# Editing a nanobody against a glyoxalase family protein from Nocardia

The target is a glyoxalase/bleomycin resistance/dioxygenase family protein from Nocardia, and the binder is a nanobody. Both are numbered sequentially along the chains shown here.

Target sequence: MPGPRFAFTKLLVNDLPAQFDFYSKVFGRVERTRYEFDDRRDPLAEIIMTSPDGTEQSLVLLHYKNRPAPAPGSAVIGFEVHGLDDIVRRAEQAGATVTEPPTTMTEIGIRVAFVADPEGHVLELFERL

Starting nanobody: EVQLVESGGGLVQAGGSLRLSCAASGRSLRFYEMGWFRQAPGKERTFVARINGLLGSTYYADSVKGRFTISRDNAKNTVYLQMNSLKPEDTAIYYCAAELLVGGTSKYYYWGQGTQVTVSS

Computed backbone of the complex, before any changes:
């Protein structure tokens, strides 16, 4: 019997178009599909994002139309990248805040940075040496 | 390579309070889960409290819940342990520790040299 499989993460956001633009521009996320669900007590919209080749687990942006997203900071979303310094620069230019600039962790063979997306969601960006 | 220096230990009467500090240098606390451990004479080192340096979430040993508070000051790159309602059983050397917790790979521990806390009856 196959065990449980990790399928997706949903990130609750206030500004769905702006947040999608950020993840698309900085991390190359593409829209797989989107949904609107307006005929309920708590109307919502979401964009299901994935890698360009469609092979990665989805990162979903979820917006509840009539209430603010909860305060961010309870989770960390990780991206493995190539060209960490360039990605961090692009993130900042797209509205992110750099909380820890690229730092080399020789003992584990990576470079790592922390940024907050435009709404304050915590991103850990790392590159293998 | 983070270096940790504890301070704030001393002698205090039961029911009293102390605040321990752990100053980190070399790297930002945000890369670590920071913790306090203690070791009484002739005993193994035991967990007291921890705080995630990035997220700020905390966790406490049952023996100290409600009495001790771990906190951090990112501007000073320092972690604190506020110890209230101290008991003679809290007497120990208190060690600050940093667990490297990035990239989802290896764990490495860095330790301070310890600070003595003595609680008299």
């Amino acid at each position: 019997m196959p065990g449980p499989r990790f399928a997706f993460t949903k990130l609750l956001v206030n500004d769905l178009p702006a947040q999608f633009d950020f993840y698309s521009k900085v991390f190359g996320r593409v829209e797989r599909t989107r949904y609107e669900f307006d005929d309920r007590r708590d109307p919502l919209a979401e964009i299901i994002m994935t890698s360009p080749d469609g092979t990665e687990q989805s990162l979903v942006l979820l917006h509840y139309k009539n209430r603010p997203a909860p305060a961010p900071g309870s989770a960390v979303i990780g991206f493995e990248v190539h060209g960490l310094d360039d990605i961090v620069r692009r993130a900042e230019q797209a509205g992110a805040t750099v909380t820890e600039p690229p730092t080399t962790m020789t003992e584990i063979g990576i470079r790592v940075a922390f940024v907050a997306d435009p709404e304050g969601h915590v991103l850990e960006l790392f590159e293998r040496l | 390579e983070v270096q940790l220096v504890e301070s704030g230990g001393g002698l205090v009467q039961a029911g009293g309070s102390l605040r321990l500090s752990c100053a980190a240098s070399g790297r930002s606390l945000r890369f670590y889960e920071m913790g306090w451990f203690r070791q009484a004479p002739g005993k193994e080192r035991t967990f007291v409290a921890r705080i995630n340096g990035l997220l700020g979430s905390t966790y406490y040993a049952d023996s100290v819940k409600g009495r001790f508070t771990i906190s951090r000051d990112n501007a000073k790159n320092t972690v604190y342990l506020q110890m209230n309602s101290l008991k003679p059983e809290d007497t120990a050397i208190y060690y600050c520790a940093a667990e490297l917790l990035v990239g989802g790979t290896s764990k490495y521990y860095y330790w301070g040299q310890g600070t003595q806390v003595t609680v008299s009856s």

Every structure and every binding outcome described below was computed, not measured in a laboratory.

## p.Val102Met

The predicted effect of p.Val102Met on binding was unfavorable, so valine stayed in the best design so far. Val102 sits in the binder's CDR3 loop, where its small, greasy side chain rested against the target's Val112, on a strand. The model gave no trustworthy placement for the methionine variant, so its new contacts are unknown. Methionine is also greasy, but it is longer, and the likeliest reading is that the extra length did not suit a spot already filled by valine.

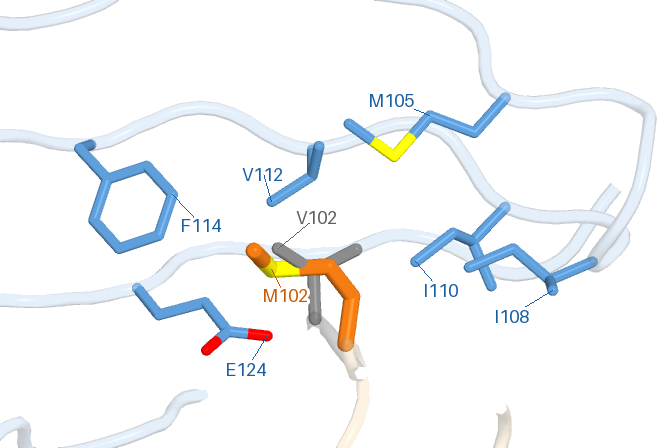
Close-up of p.Val102Met, with the old side chain in gray, the new one in orange and target residues including Met105, Val112 and Phe114 in blue. Throughout, dashed lines are the polar contacts of just the one model drawn; a bond that most other predictions lack is treated as absent in the text.

## p.Leu100Phe/p.Gly103Ser

With p.Leu100Phe/p.Gly103Ser tried together, binding to the target dropped sharply, per the model, and neither substitution was kept. Both positions are in CDR3. Leu100 had lain against the target's Met105, Glu107 and Ile108, while the backbone of Gly103 hydrogen-bonded to the target's Glu124. The variant's pose was too uncertain to show what replaced these contacts. Phenylalanine is bulkier than leucine, which may have mattered, but this pair cannot be split into separate effects.

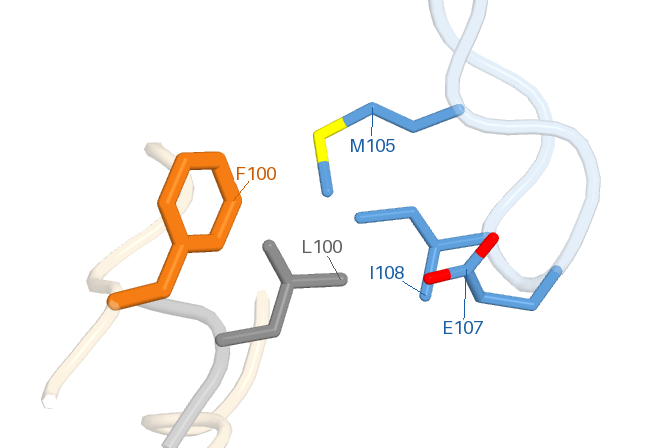
Close-up of p.Leu100Phe, with the target's Met105, Glu107 and Ile108.

## p.Ser28Lys/p.Leu54Pro/p.Tyr110Phe

Relative to the best design so far, p.Ser28Lys/p.Leu54Pro/p.Tyr110Phe was predicted to disfavor complex formation with the target strongly, and all three substitutions were dropped. In CDR1, Ser28 had hydrogen-bonded to the target's Glu100. In CDR2, Leu54 had nestled against Phe114 and Val122 of the target. In CDR3, Tyr110 had hydrogen-bonded to the target's Glu107. The model could not settle how the variant would bind. Phenylalanine lacks tyrosine's hydroxyl, so losing the bond to Glu107 may have contributed, but any of the three changes could be responsible.

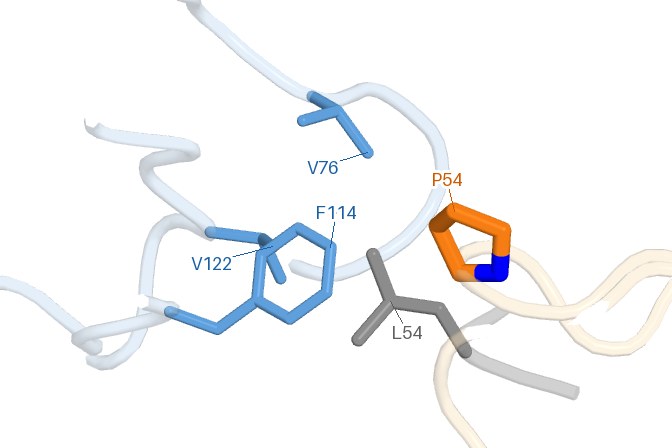
Close-up of p.Leu54Pro, with the variant laid onto the earlier design's pose and the target's Val76, Phe114 and Val122 drawn.

## p.Leu55Ile

As a result of p.Leu55Ile, predicted affinity held about level. The substitution was not carried forward, so Leu55 remained. This CDR2 residue had pressed against the target's Val76, in a loop. In the variant, isoleucine made only light contact with Val76 and its neighbors Gly73 and Ser74. Leucine and isoleucine are equally greasy and nearly the same size, which probably explains why the exchange made so little difference.

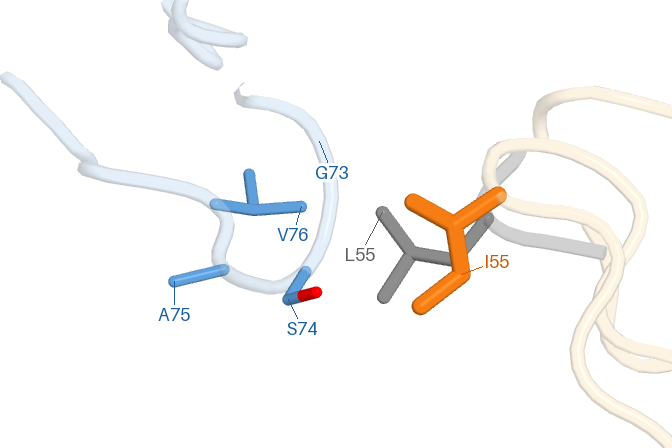
Close-up of p.Leu55Ile, with the target's Gly73, Ser74, Ala75 and Val76.

## p.Phe31Leu

The predicted effect of p.Phe31Leu on binding was unfavorable, and phenylalanine was retained. Phe31, in CDR1, had touched a broad patch of the target's strands: Glu100, Thr103, Met105, Val112 and Phe114. No reliable pose emerged for the leucine variant. Leucine is greasy too, but it is smaller and has no aromatic ring, so it probably could not cover the same patch. This was a single substitution, so the predicted loss belongs to this position alone.

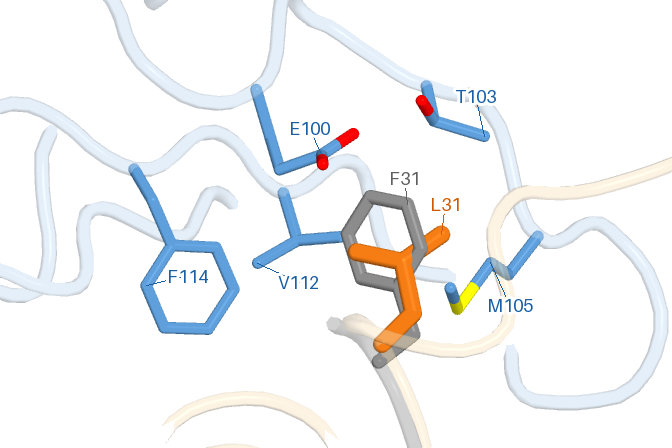
Close-up of p.Phe31Leu, with the target's Glu100, Thr103, Met105, Val112 and Phe114.

## p.Ser28Lys/p.Tyr110Gly

With p.Ser28Lys/p.Tyr110Gly in place, binding to the target fell steeply, per the model, and the best design so far was unchanged. The positions are familiar: Ser28 in CDR1 hydrogen-bonded to the target's Glu100, and Tyr110 in CDR3 to its Glu107. Again the variant's pose could not be trusted. Glycine has no side chain with which to replace tyrosine's bond, a plausible source of trouble. Lysine's positive charge might have been expected to suit the negative Glu100, yet it has now appeared in two poor combinations. Neither one isolates it.

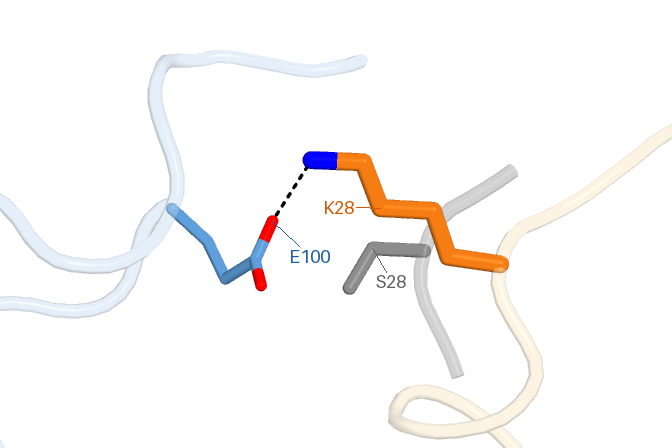
Close-up of p.Ser28Lys, with the target's Glu100.

## p.Met34Ile/p.Gly103Val

Relative to the best design so far, p.Met34Ile/p.Gly103Val was predicted to favor complex formation with the target. Both substitutions were carried forward. Residue 34, in CDR1, had no steady contact with the target before or after. At position 103, in CDR3, the backbone hydrogen bond to the target's Glu124 survived, and the new valine side chain settled against Ile110 and Phe126. Elsewhere, the binder's Val102 gained contact with Met105, and its Glu1 no longer sat close to the like-charged Glu107.

The added greasy contact at position 103 is a reasonable explanation for the gain, though the isoleucine at 34 came with it and could have helped indirectly.

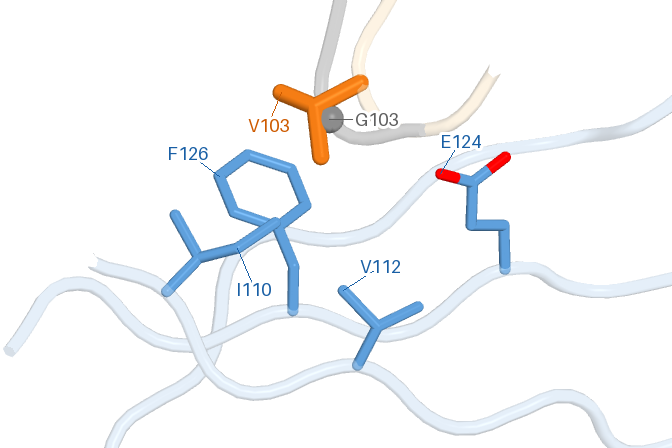
Close-up of p.Gly103Val, with the target's Ile110, Val112, Glu124 and Phe126.

## p.Arg30Gly/p.Leu54Val/p.Thr105Ala

As a result of p.Arg30Gly/p.Leu54Val/p.Thr105Ala, predicted affinity increased, and all three substitutions joined the best design so far. In CDR1, Arg30 had formed a salt bridge with the target's Glu100; glycine only grazed Glu100 and Phe114. In CDR2, valine kept leucine's contact with Phe114. In CDR3, Thr105 had rested on the target's Ile108, which alanine scarcely reached. Leu100 also lost its contact with Glu107, and Val103 its contact with Ile110.

On paper, this variant gave up more than it gained, so the contacts do not explain the improvement. Nor can it be assigned to any one of the three changes.

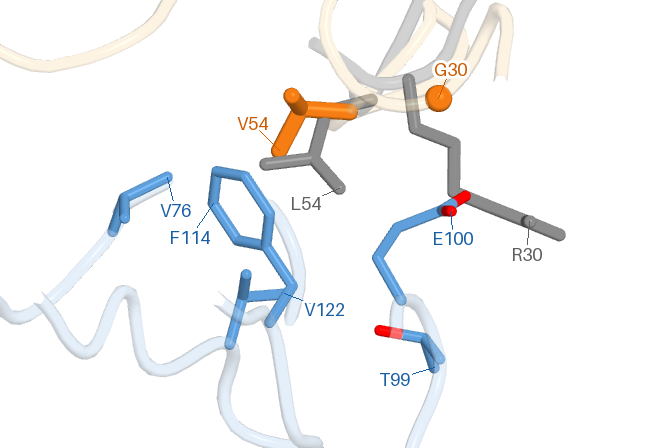
Close-up of p.Leu54Val and p.Arg30Gly, with target residues including Glu100, Phe114 and Val122.

## p.Gly30Pro/p.Tyr110Glu

The predicted effect of p.Gly30Pro/p.Tyr110Glu on binding was highly unfavorable, and neither substitution was kept. Gly30, in CDR1, had only brushed the target's Glu100 and Phe114. Tyr110, in CDR3, was by this stage making just slight contact with Glu107. The model offered no dependable pose for the pair. One likely problem is charge: glutamate at position 110 would bring a negative group towards the target's negative Glu107. The proline may have done harm as well, and this variant cannot separate the two.

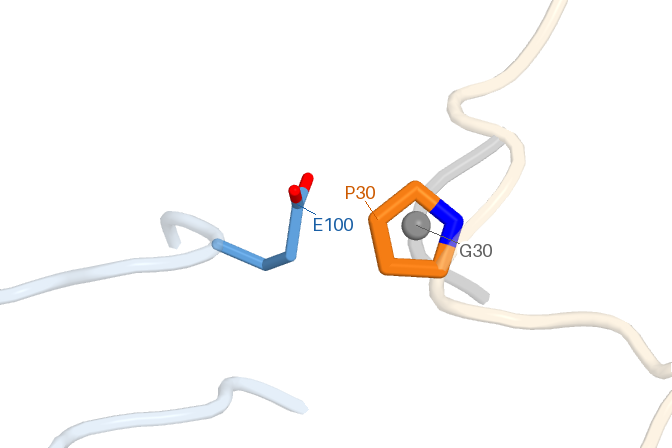
Close-up of p.Gly30Pro, with the target's Glu100.

## p.Tyr108Ser

With p.Tyr108Ser tried on its own, binding to the target rose, per the model, and serine was carried forward. Tyr108 belongs to the binder's CDR3, and its ring had lain against the target's Ile108, a loop residue that happens to share its number. The much smaller serine made no steady contact with the target. Losing a contact does not by itself explain a better prediction. What the result does suggest is that the large aromatic side chain was not needed here.

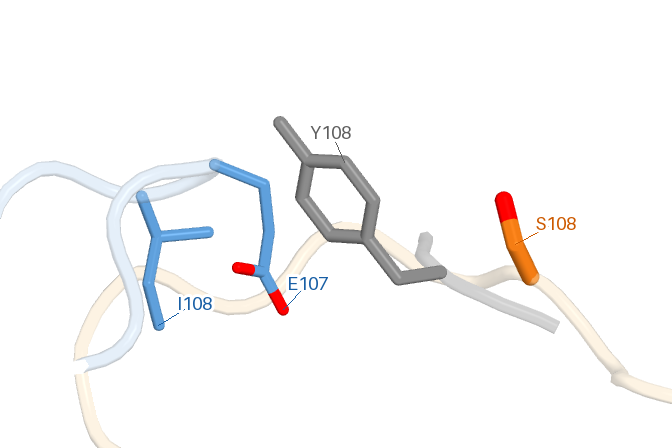
Close-up of p.Tyr108Ser, with the target's Glu107 and Ile108.

## p.Gly104Ser

Relative to the best design so far, p.Gly104Ser was predicted to disfavor complex formation with the target, so glycine stayed. Gly104 is in CDR3, where it had made only glancing contact with the target's Ile108. Serine had no steady contact at all. So slight a loss is a weak explanation for the poorer prediction, and the contacts offer no better one. Still, as a lone substitution, it shows that the model preferred glycine to serine at this position.

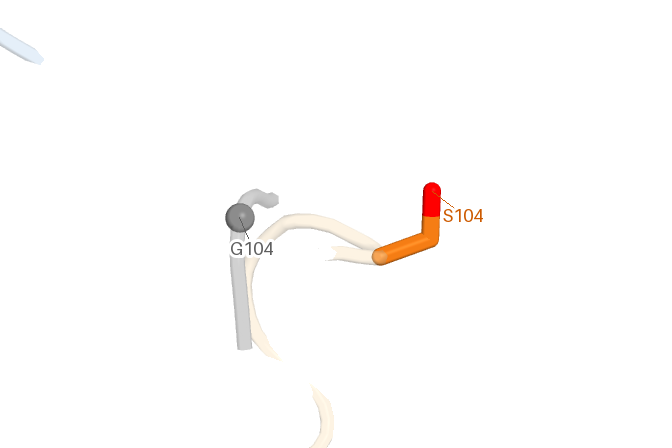
Close-up of p.Gly104Ser, with the old binder laid onto the new pose and no target residue close enough to be drawn.

## p.Val54Tyr

As a result of p.Val54Tyr, predicted affinity decreased, and valine was kept. This CDR2 position faces the target's Phe114, and both the valine and the tyrosine rested against it. An aromatic partner for Phe114 might look attractive, but the change came with a loss elsewhere: the binder's Val102 no longer touched Met105. Tyrosine is far larger than valine, so its bulk may have shifted the fit between the two proteins.

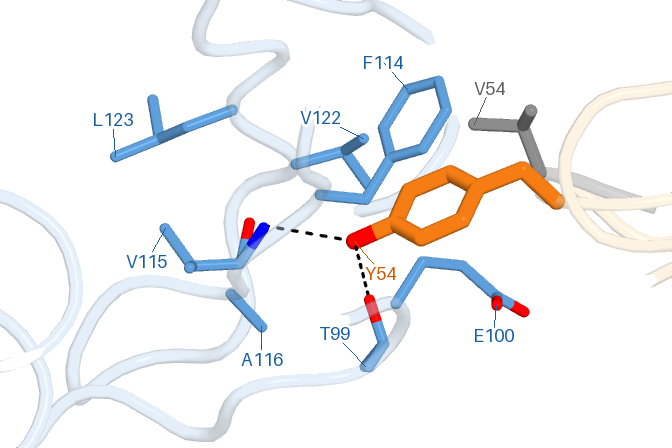
Close-up of p.Val54Tyr, with target residues including Glu100, Phe114 and Val122.

## p.Val54Ile/p.Leu100Arg/p.Ala105Arg

The predicted effect of p.Val54Ile/p.Leu100Arg/p.Ala105Arg on binding was highly unfavorable, and none of the three was carried forward. Val54, in CDR2, had sat against the target's Phe114. In CDR3, Leu100 had covered Met105, while Ala105 just reached Ile108. The variant's pose was left unresolved. Two arginines put positive charge where small or greasy side chains had met greasy target residues, a probable mismatch. The isoleucine is a milder change, but its own effect remains unknown.

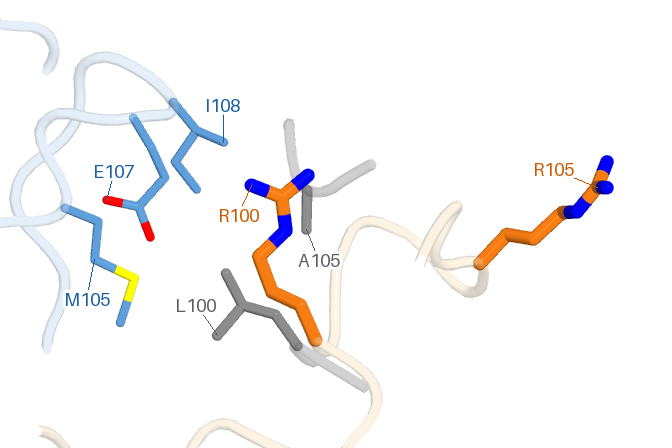
Close-up of p.Leu100Arg and p.Ala105Arg, with the variant laid onto the earlier design's pose and the target's Met105, Glu107 and Ile108 drawn.

## p.Gly30Pro/p.Leu100His/p.Val103Pro

With p.Gly30Pro/p.Leu100His/p.Val103Pro combined, binding to the target dropped heavily, per the model, and the best design so far stood. Gly30, in CDR1, had lightly touched the target's Glu100 and Phe114. In CDR3, Leu100 had covered Met105, and Val103 had joined a backbone hydrogen bond to Glu124 with side-chain contact on Phe126. No credible pose showed what became of these contacts. Histidine is more polar than leucine and so probably a poorer match for Met105, but the two prolines could be equally to blame.

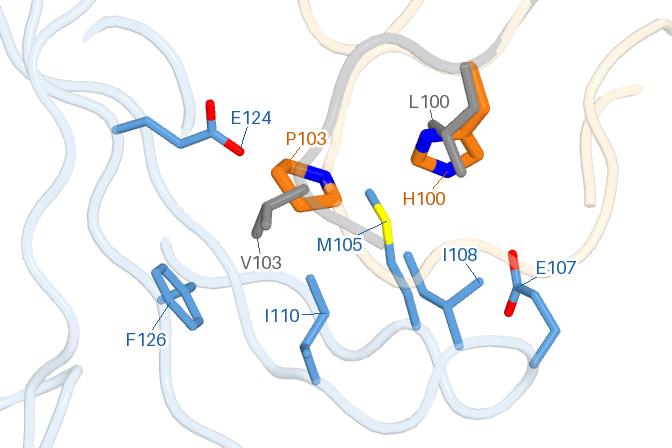
Close-up of p.Val103Pro and p.Leu100His, with the variant laid onto the earlier design's pose and target residues including Met105, Glu124 and Phe126 drawn.

## p.Arg27Lys/p.Leu100Arg

Relative to the best design so far, p.Arg27Lys/p.Leu100Arg was predicted to disfavor complex formation with the target by a wide margin, and both substitutions were set aside. Arg27, in CDR1, had paired with the target's Glu107 through a salt bridge while also lying against Met105. Leu100, in CDR3, shared that contact with Met105. The model reached no firm pose for the variant. Lysine keeps arginine's positive charge, so the more suspect change is the loss of greasy Leu100, although the pair was never separated.

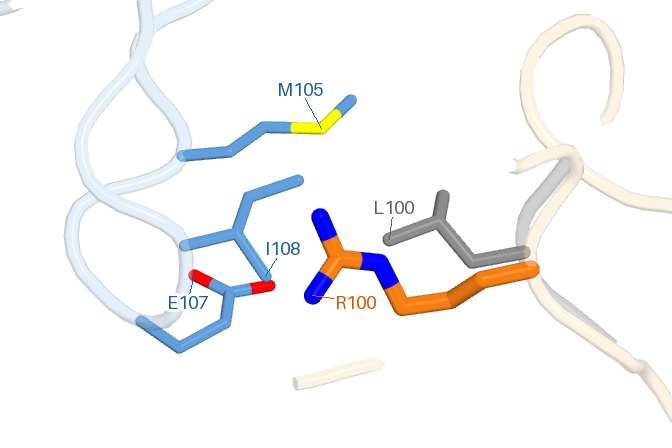
Close-up of p.Leu100Arg, with the variant laid onto the earlier design's pose and the target's Met105, Glu107 and Ile108 drawn.

## The overall best design

The best design overall is the one that took up p.Tyr108Ser. It also carries p.Met34Ile/p.Gly103Val and p.Arg30Gly/p.Leu54Val/p.Thr105Ala, and it was predicted to bind far better than the starting nanobody. Confidence in its modelled interface is only moderate.

Final nanobody: EVQLVESGGGLVQAGGSLRLSCAASGRSLGFYEIGWFRQAPGKERTFVARINGVLGSTYYADSVKGRFTISRDNAKNTVYLQMNSLKPEDTAIYYCAAELLVVGASKSYYWGQGTQVTVSS

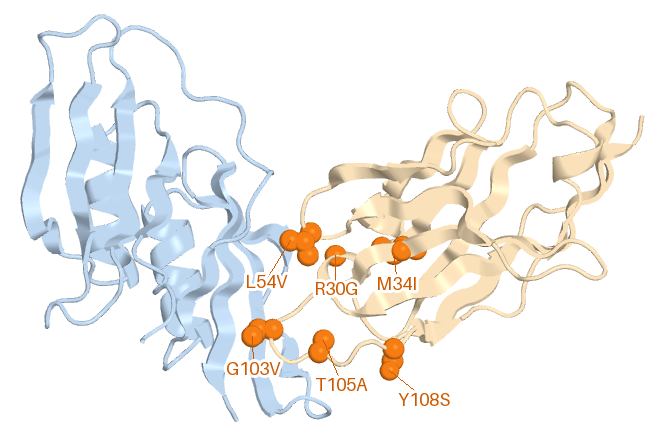
The whole final complex, with the target in pale blue, the binder in pale orange and the side chains that differ from the start shown as orange spheres.

## What this target wants from a binder

The predictions favor a mostly greasy contact surface with a few well-placed polar contacts at its edge. At its center, the binder's Phe31 covers Glu100, Thr103, Met105, Val112 and Phe114 of the target. A large aromatic side chain is favored there, since leucine alone was predicted to be worse.

Around it, small or medium greasy side chains do much of the work. Val102 meets Met105, Val112 and Phe114, and the longer methionine was disfavored. Val54 sits against Phe114, where tyrosine was disfavored. Leu55 reaches Gly73, Val76 and Val122, and isoleucine was predicted to do about as well. Leu100 covers Met105; phenylalanine, arginine and histidine all appeared there in much poorer variants, but always alongside other changes. Val103 combines contact with Phe126 and a backbone hydrogen bond to Glu124, and it arrived in an improved pair.

The target's acidic residues call for complementary partners. Arg27 forms a salt bridge with Glu107, and Ser28 hydrogen-bonds to Glu100. Lysine at either position appeared only in poor combinations, so its own effect is unproven. Placing a negative charge near Glu107 looks unwise, though that too was tried only in a pair.

More contact was not always better. Glycine at position 30 and alanine at 105 came in with an improved variant despite touching less of the target, and serine at 108 was favored on its own. The predictions therefore favor keeping Phe31 and the compact greasy residues around it, leaving Gly104 alone, and avoiding extra bulk at positions 54 and 102. They also advise caution with charge at position 100 and with proline at 30, 54 or 103, where it was never tested alone.